# Reshaping a minibinder's interface with CorA

The binder covers a patch of helices and loops on CorA, a magnesium and cobalt transport protein from Paenibacillaceae. One side of the patch offers acidic side chains, histidines and a leucine. The other mixes aromatic loop residues with more acidic groups. The binder itself is a helical miniprotein of 63 residues.

Target sequence: MERTPKERLCWLLRLYKDKEIEAETFCDEFHLTYNHDLDDKLTETERVLFREIAAVAARFSPFEEDHQKYPGVYFTTEDVERVVERGMLDDSFFF

Starting binder: MSERKRELLAEYDQLPPDIPYYSLRHIRRAIEQGDFDRAARLIEAYREAIENGEDAFYELIRQ

Co-folded model of the target and the binder:
Amino acid sequence: MERTPKERLCWLLRLYKDKEIEAETFCDEFHLTYNHDLDDKLTETERVLFREIAAVAARFSPFEEDHQKYPGVYFTTEDVERVVERGMLDDSFFF
Amino acid sequence: MSERKRELLAEYDQLPPDIPYYSLRHIRRAIEQGDFDRAARLIEAYREAIENGEDAFYELIRQ
């Protein structure tokens, strides 16, 4: 079964919330889907939320050296968890 | 640590980190996994993306 890009973004959020994928995998797939594949019409709320999550996913790094070399440029796993948790307060995104 | 890994890490350390829509994590991950041919291709695509656009980098990270 094929998911639309929007359905794939929602599916990735659910997988990450349920701990079925880790932050690095989530960030890779969410970033690619949002920036390269997304062609759906979004509500204002969806657009703001997905853009915010995608911005965090784009600059996530699991490597301590990145954070040490470039303070304030990269996001941590905690940042990813925080942005997803904030976005998931509205269950309507999970189908 | 092999000489090739050391050279790739040195190249990695010189890449600018502030390009939107890219993450150096894909390159560092390839180096740490020992996939040095992929790491080299990703570094070259990253440099090209800075100058010419990002499509080649996205093609490689989908693999």

All structures and binding outcomes described here are computed predictions rather than measurements. Each variant is built on the incumbent, the best design so far, and compared with it. Substitutions are always in the binder, and target residues are marked as CorA's.

## 1. Ser23→Met

Ser23 lies in a binder loop and just grazes CorA Ala58 and Phe60. With methionine, predicted affinity falls, and the starting design remains the incumbent. The variant has no reliable placement on the target, so it is only an inference that the longer side chain lacks room.

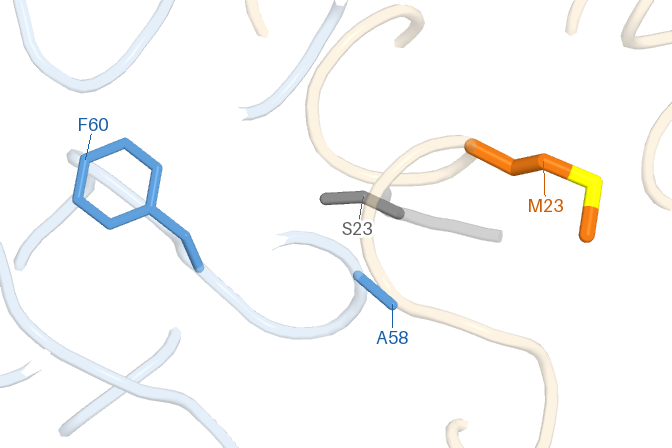
Ser23→Met overlaid on the earlier pose, with the old side chain gray, the new one orange, and CorA Ala58 and Phe60 blue. Throughout, dashed lines are the polar contacts of just the one model drawn; the text follows the consensus of the predictions, so the two can differ.

## 2. Tyr12→Asn

Tyr12, in the binder's first helix, hydrogen-bonds to CorA Asp66. The asparagine variant underperforms in silico and is set aside, its binding mode uncertain. Asparagine can also donate a hydrogen bond, but it is probably too short to reach the same carboxylate.

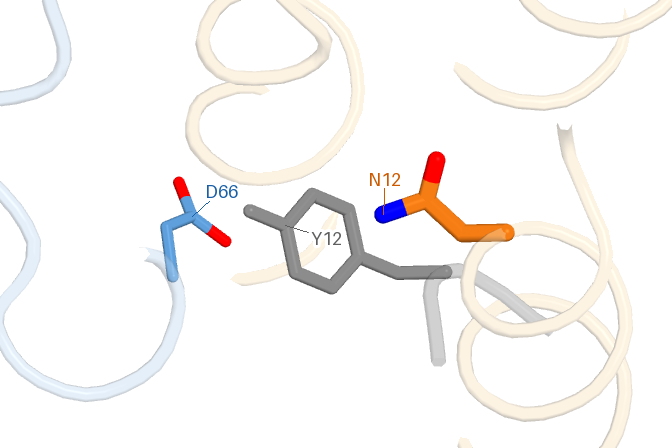
Tyr12→Asn beside CorA Asp66.

## 3. Pro17→Phe + Tyr21→Asn + Ile61→Phe

In the binder loop, Pro17 rests against CorA Tyr70 and Tyr74, while Tyr21 touches CorA Asn35 and hydrogen-bonds through its backbone to CorA His31. Ile61, in helix 4, meets CorA Leu32. The combination is expected to reduce affinity and is dropped. No dependable complex emerges, and with three contact residues changed at once, none can be singled out.

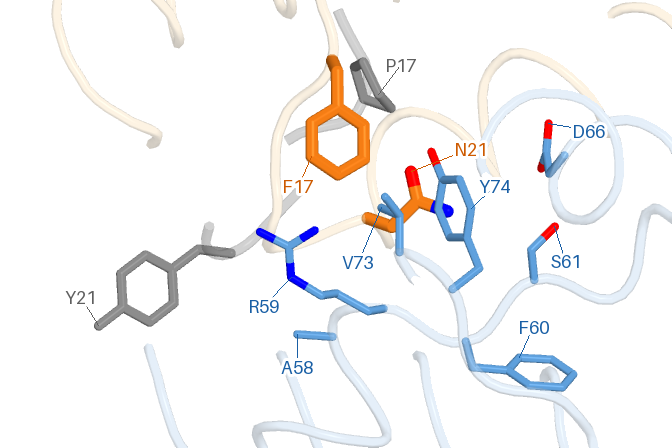
Tyr21→Asn and Pro17→Phe overlaid on the earlier pose, near CorA residues including Phe60, Val73 and Tyr74.

## 4. Asp18→Gly + Ser23→Met + Ile61→Leu

Loop residue Asp18 brushes CorA Arg59, Ser23 skims CorA Ala58 and Phe60, and Ile61 leans on CorA Leu32. Predicted affinity decreases, so the incumbent stands. The variant's position on the target is unresolved. Methionine at 23 is unfavorable alone and may suffice to explain this, although glycine could also loosen the loop.

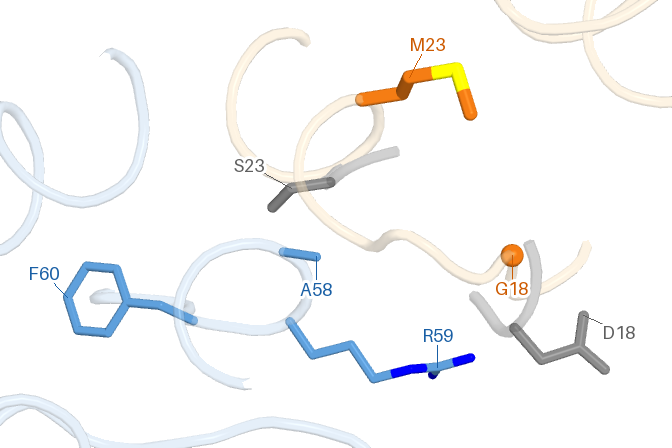
Ser23→Met and Asp18→Gly overlaid on the earlier pose, with CorA Ala58, Arg59 and Phe60.

## 5. Asp13→Tyr

Asp13, in helix 1, hydrogen-bonds through its backbone to CorA Lys69. The tyrosine variant outperforms in silico and becomes the incumbent.

Tyr13 lies against CorA Glu65, Asp66, Lys69 and Tyr70. It hydrogen-bonds to CorA Asp66, and its backbone now bonds to CorA Tyr70. The likely benefit is twofold: a negative charge leaves an acidic neighborhood, and a broad ring with a polar tip takes its place.

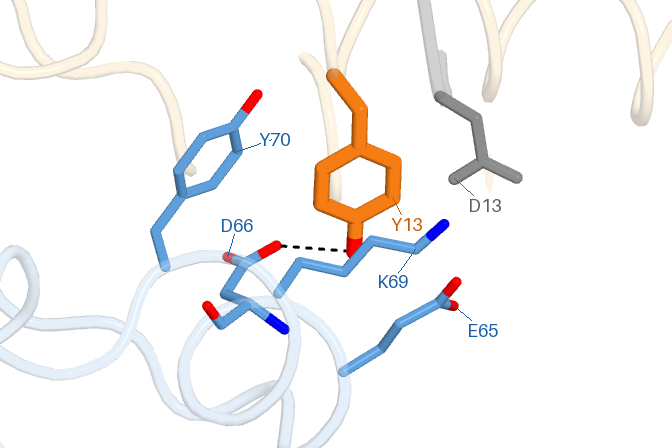
Asp13→Tyr among CorA Glu65, Asp66, Lys69 and Tyr70.

## 6. Ser23→Leu

In the new incumbent, Ser23 makes glancing contact with CorA His31 and Ala58. Leucine is expected to reduce affinity sharply and is not kept. The variant cannot be placed with confidence, but a second bulky, nonpolar replacement faring poorly suggests that this site needs something small, polar or both.

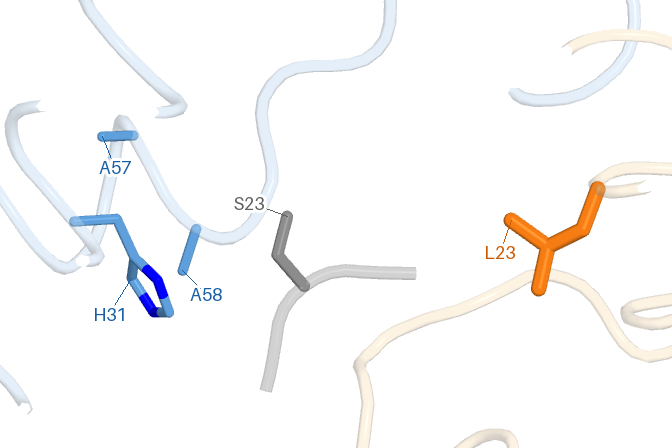
Ser23→Leu overlaid on the earlier pose, with CorA His31, Ala57 and Ala58.

## 7. Arg28→Lys

The binder's Arg28, in helix 2, lies against CorA Phe63 and forms a salt bridge with CorA Glu65. Predicted affinity falls steeply with lysine, so arginine stays. No convincing bound arrangement is found. Since the charge is conserved, what probably matters is arginine's flat guanidinium group, which suits both aromatic rings and carboxylates.

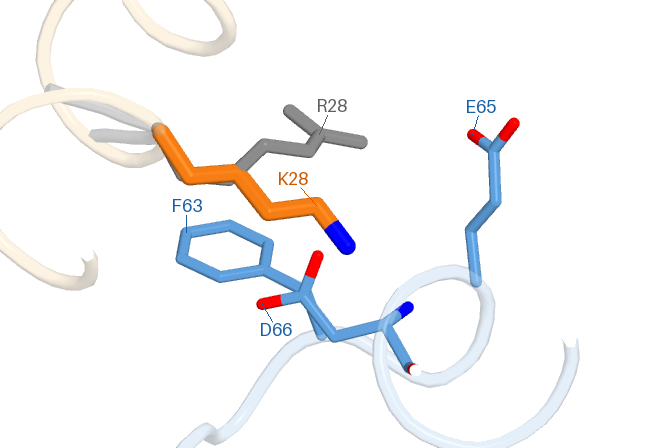
Arg28→Lys overlaid on the earlier pose, with CorA Phe63, Glu65 and Asp66.

## 8. Ser23→Met + Tyr58→Leu + Ile61→Leu

Ser23 lightly touches CorA His31 and Ala58. In helix 4, Tyr58 covers CorA His31, Leu32 and His36, and Ile61 also meets CorA Leu32. The variant is expected to be a weaker binder and is discarded, with its contacts uncertain. Because it includes the unfavorable Met23, it says little about either leucine.

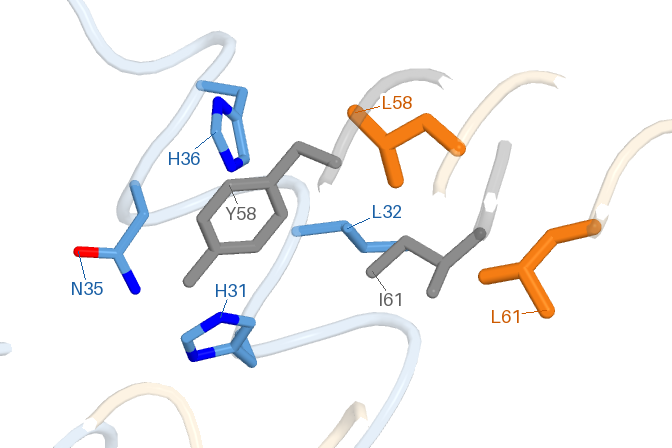
Tyr58→Leu and Ile61→Leu near CorA His31, Leu32, Asn35 and His36.

## 9. Tyr13→Ser + Leu24→Trp + Asp55→Gln

Tyr13 sits against CorA Glu65, Asp66, Lys69 and Tyr70. Leu24 in helix 2 only grazes CorA Tyr74, as Asp55 in helix 4 does CorA His36. The variant underperforms badly in silico, and the incumbent holds. There is no trustworthy complex to inspect. Losing the tyrosine ring is a plausible cause, but the other substitutions may contribute.

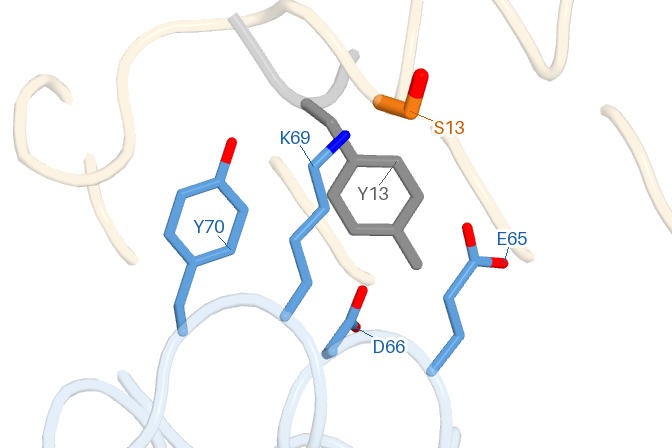
Tyr13→Ser with CorA Glu65, Asp66, Lys69 and Tyr70.

## 10. Tyr13→Glu + His26→Arg + Ala45→Lys

Tyr13 engages the stretch around CorA Asp66, and His26 in helix 2 touches CorA Asp28. Ala45, in helix 3, has no lasting target contact. Predicted affinity decreases greatly, and none of the three is kept. The binding mode is unclear. Glutamate removes the ring and returns a negative charge to an acidic region, a likely penalty that this variant does not isolate.

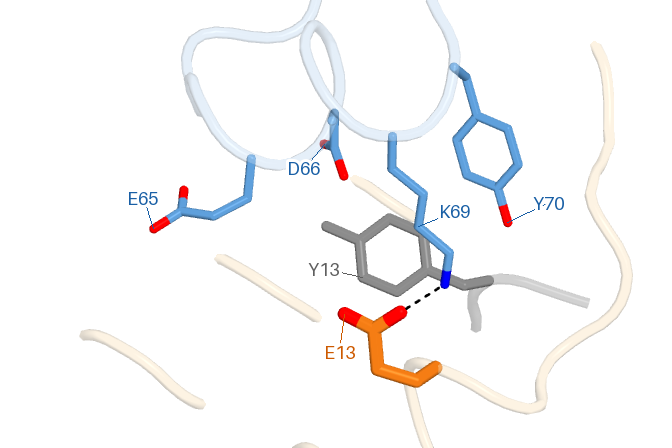
Tyr13→Glu with CorA Glu65, Asp66, Lys69 and Tyr70.

## 11. Ile19→Asp + Tyr21→Arg + His26→Phe

In the incumbent's loop, Ile19 makes no consistent target contact, and Tyr21 only skims CorA His31 and Asn35. His26 rests on CorA Asp28. Predicted affinity rises substantially, and all three substitutions join Tyr13 in the new incumbent.

The backbone of Arg21 hydrogen-bonds to CorA His36, and Phe26 reaches CorA Leu32 as well as Asp28. Asp19 still has no regular partner. Nearby, the backbone of Pro20 bonds to CorA Asn35, Ser23 settles against CorA His31, and Arg28 gains a salt bridge with CorA Asp66, while Arg25 loses a bond to the backbone of CorA Cys27. A better seated loop and added nonpolar contact may explain the gain, but the credit belongs to the set.

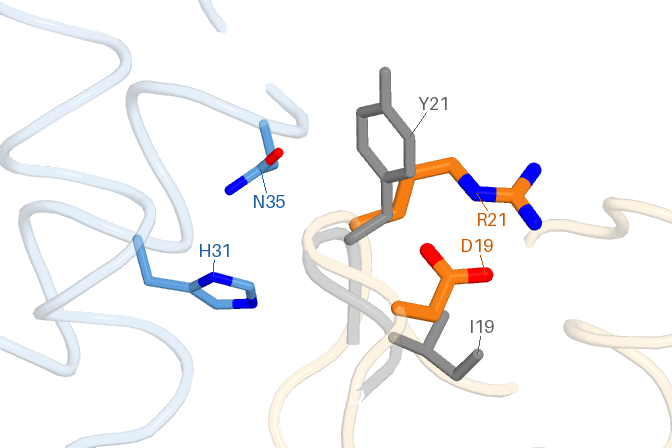
Tyr21→Arg and Ile19→Asp with CorA His31 and Asn35.

## 12. Arg21→Glu

Arg21 bonds through its backbone to CorA His36. Reversing its charge is expected to reduce affinity markedly, so arginine is retained. Glu21 makes only faint contact with CorA His31 and Asn35, and Pro20 loses its bond to CorA Asn35. Repulsion from the acidic surface may displace the loop, which would explain how a side-chain change disrupts backbone bonds.

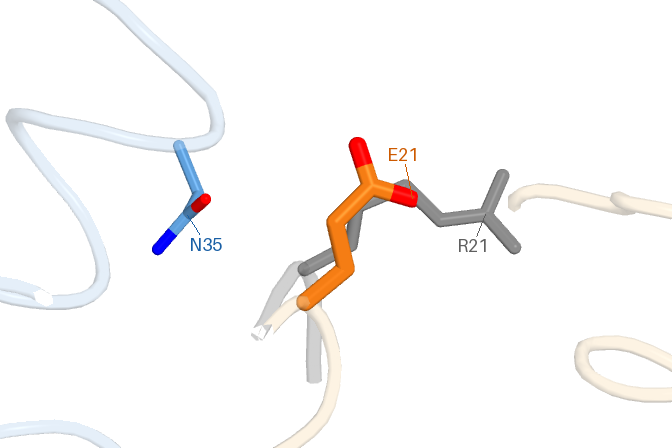
Arg21→Glu beside CorA Asn35.

## 13. Arg28→Lys

Arg28 still lies against CorA Phe63, but in this incumbent it pairs with CorA Asp66. The lysine variant is again expected to be a much weaker binder and is rejected.

Lys28 holds no persistent contact, and the binder shifts. Pro20 and Arg21 lose their backbone bonds to CorA Asn35 and His36, and Arg25 leaves CorA Pro62. Arginine at 28 appears to help orient the whole interface.

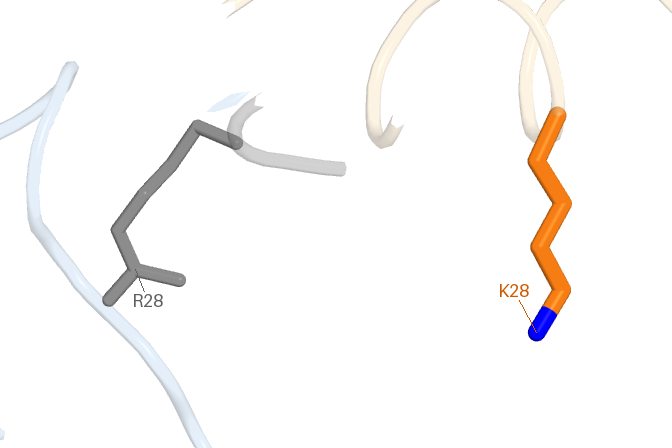
Arg28→Lys, with the previous binder overlaid on the new pose and no CorA residue near enough to draw.

## 14. Arg25→Met

Arg25, in helix 2, contacts CorA Cys27, Phe60 and Pro62, forms a salt bridge with CorA Asp28, and hydrogen-bonds to the backbone of CorA Ala57 and Phe60. With methionine, predicted affinity decreases, and the incumbent is unchanged.

Met25 nestles against CorA Ser61, Pro62, Phe63 and Tyr74. The binder's Leu15 and Pro17 gain backbone bonds to CorA Tyr70 and Arg59 respectively, but Pro20 loses its bond to CorA Asn35 and Ser23 lets go of CorA Ala58. The new contacts apparently cannot make up for arginine's polar network.

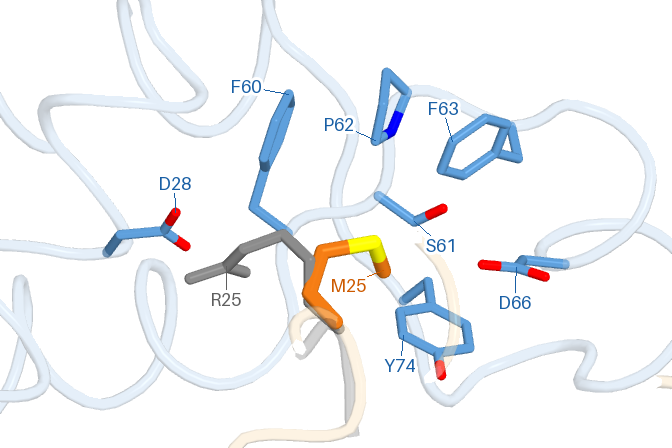
Arg25→Met among CorA residues including Asp28, Phe60, Pro62, Phe63 and Tyr74.

## 15. Leu9→Lys + Pro17→Val + Arg25→Met

Leu9, in helix 1, has no stable target contact. Pro17 touches CorA Val73, and Arg25 links CorA Asp28 to the backbone of CorA Ala57 and Phe60. The variant underperforms severely in silico and is dropped, with no credible placement. Losing Arg25 probably contributes, and the larger decline hints that one or both other substitutions add to the cost.

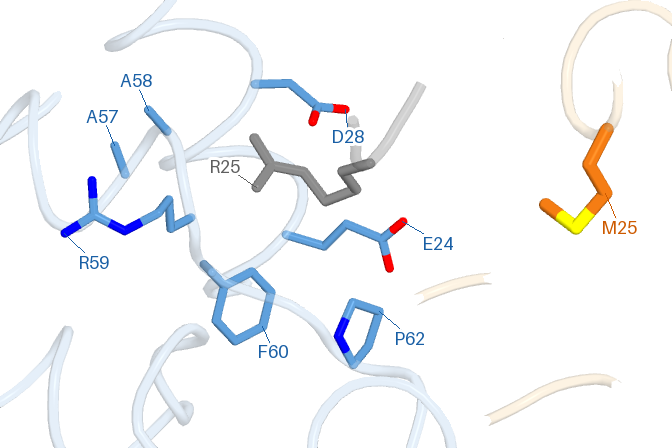
Arg25→Met overlaid on the earlier pose, near CorA residues including Asp28, Ala57, Phe60 and Pro62.

## 16. Tyr13→Gln

Tyr13 spans CorA Glu65, Asp66, Lys69 and Tyr70, hydrogen-bonding to both the side chain and the backbone of that aspartate. Predicted affinity falls sharply with glutamine, so tyrosine stays.

Gln13 keeps only the contact with CorA Lys69 and the backbone bond to CorA Tyr70. Farther away, the binder's Pro20, Arg21 and Tyr58 lose hydrogen bonds to the target. Glutamine is neutral, so tyrosine's value seems to lie in its ring and hydroxyl, beyond simply avoiding a negative charge.

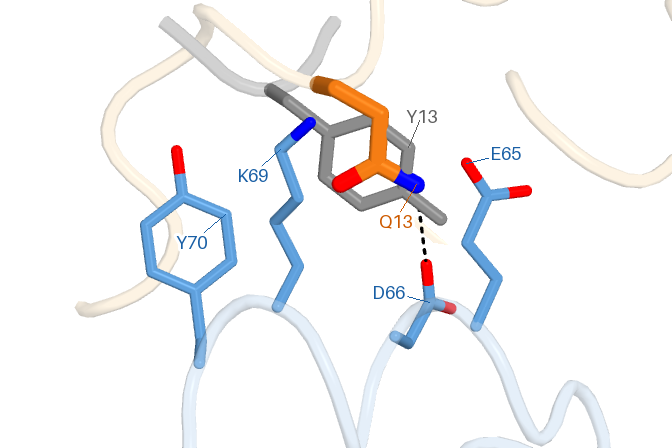
Tyr13→Gln with CorA Glu65, Asp66, Lys69 and Tyr70.

## 17. Tyr58→Leu

Tyr58 now rests on CorA Leu32 and His36 and hydrogen-bonds to CorA Asp37. Leucine is expected to enhance affinity, and this variant becomes the incumbent.

Leu58 retains only the contact with CorA His36, so the contacts do not explain the gain. The same substitution appears in variant 8, a reminder that an unfavorable combination does not rule out each of its parts.

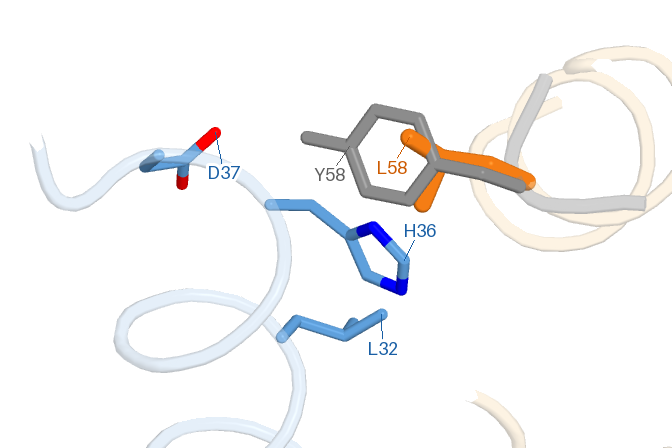
Tyr58→Leu near CorA Leu32, His36 and Asp37.

## 18. Arg28→Asn + Glu32→Ser + Leu58→Phe

Arg28 and Glu32, both in helix 2, lie against CorA Phe63, and the arginine forms salt bridges with CorA Glu65 and Asp66. Leu58 touches CorA His36. The variant is expected to be a far weaker binder and is not carried forward. Its bound geometry is uncertain. The lysine results make the loss of Arg28 the leading suspect, though the effects cannot be separated.

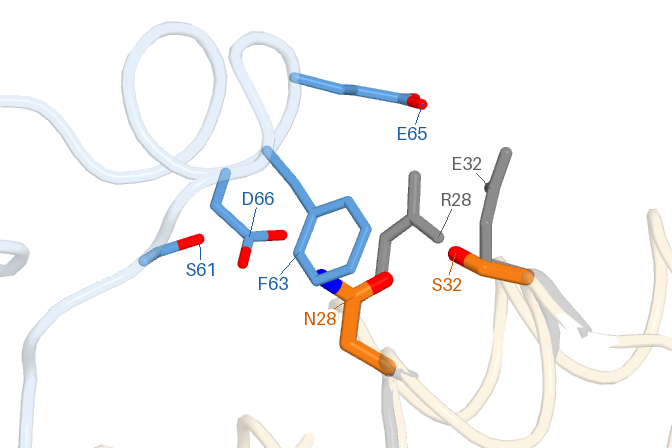
Arg28→Asn and Glu32→Ser overlaid on the earlier pose, with CorA Ser61, Phe63, Glu65 and Asp66.

## 19. Arg29→His

Arg29, in helix 2, runs alongside CorA Glu24 and forms salt bridges with it and CorA Asp28. Predicted affinity decreases steeply with histidine, and the incumbent stands.

His29 scarcely reaches CorA Glu24. Phe26 gains contact with CorA His31, but Tyr22 parts from CorA His36 and Arg25 from CorA Cys27. Shorter and mostly uncharged at neutral pH, histidine is probably unable to engage the two carboxylates.

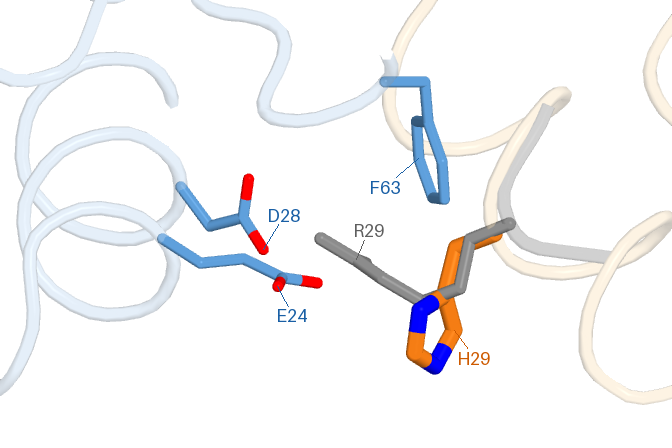
Arg29→His with CorA Glu24, Asp28 and Phe63.

## What CorA wants from a binder

The best design is variant 17, which carries Asp13→Tyr + Ile19→Asp + Tyr21→Arg + His26→Phe + Tyr58→Leu. It is expected to be a much stronger binder than the starting design, and its interface is modelled with confidence.

Final binder: MSERKRELLAEYYQLPPDDPRYSLRFIRRAIEQGDFDRAARLIEAYREAIENGEDAFLELIRQ

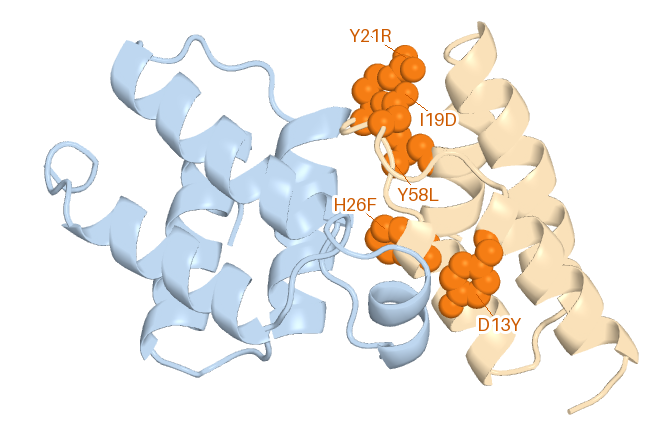
The final complex, with CorA pale blue, the binder pale orange, and side chains that differ from the start as orange spheres.

The predictions favor arginines along helix 2, facing CorA's acidic groups. Arg25 pairs with CorA Asp28 and bonds to the target backbone, Arg28 joins CorA Phe63, Glu65 and Asp66, and Arg29 bridges CorA Glu24 and Asp28. At position 28, positive charge alone appears insufficient. On helix 1, they favor tyrosines at 12 and 13, both hydrogen-bonded to CorA Asp66.

In the loop, the preferred residues are a small serine at 23, fitted against CorA His31 and Ala58, and arginine over glutamate at 21. Nonpolar side chains suit CorA Leu32 and His36, which meet the binder's Phe26, Leu58 and Ile61, although only Leu58 is shown to help on its own. Beside them, Arg62 pairs with CorA Asp37, a contact no variant tests.

The predictions argue against bulk at 23, negative charge at 13 or 21, shorter polar replacements for the helix 1 tyrosines, and giving up any of the arginines at 25, 28 and 29.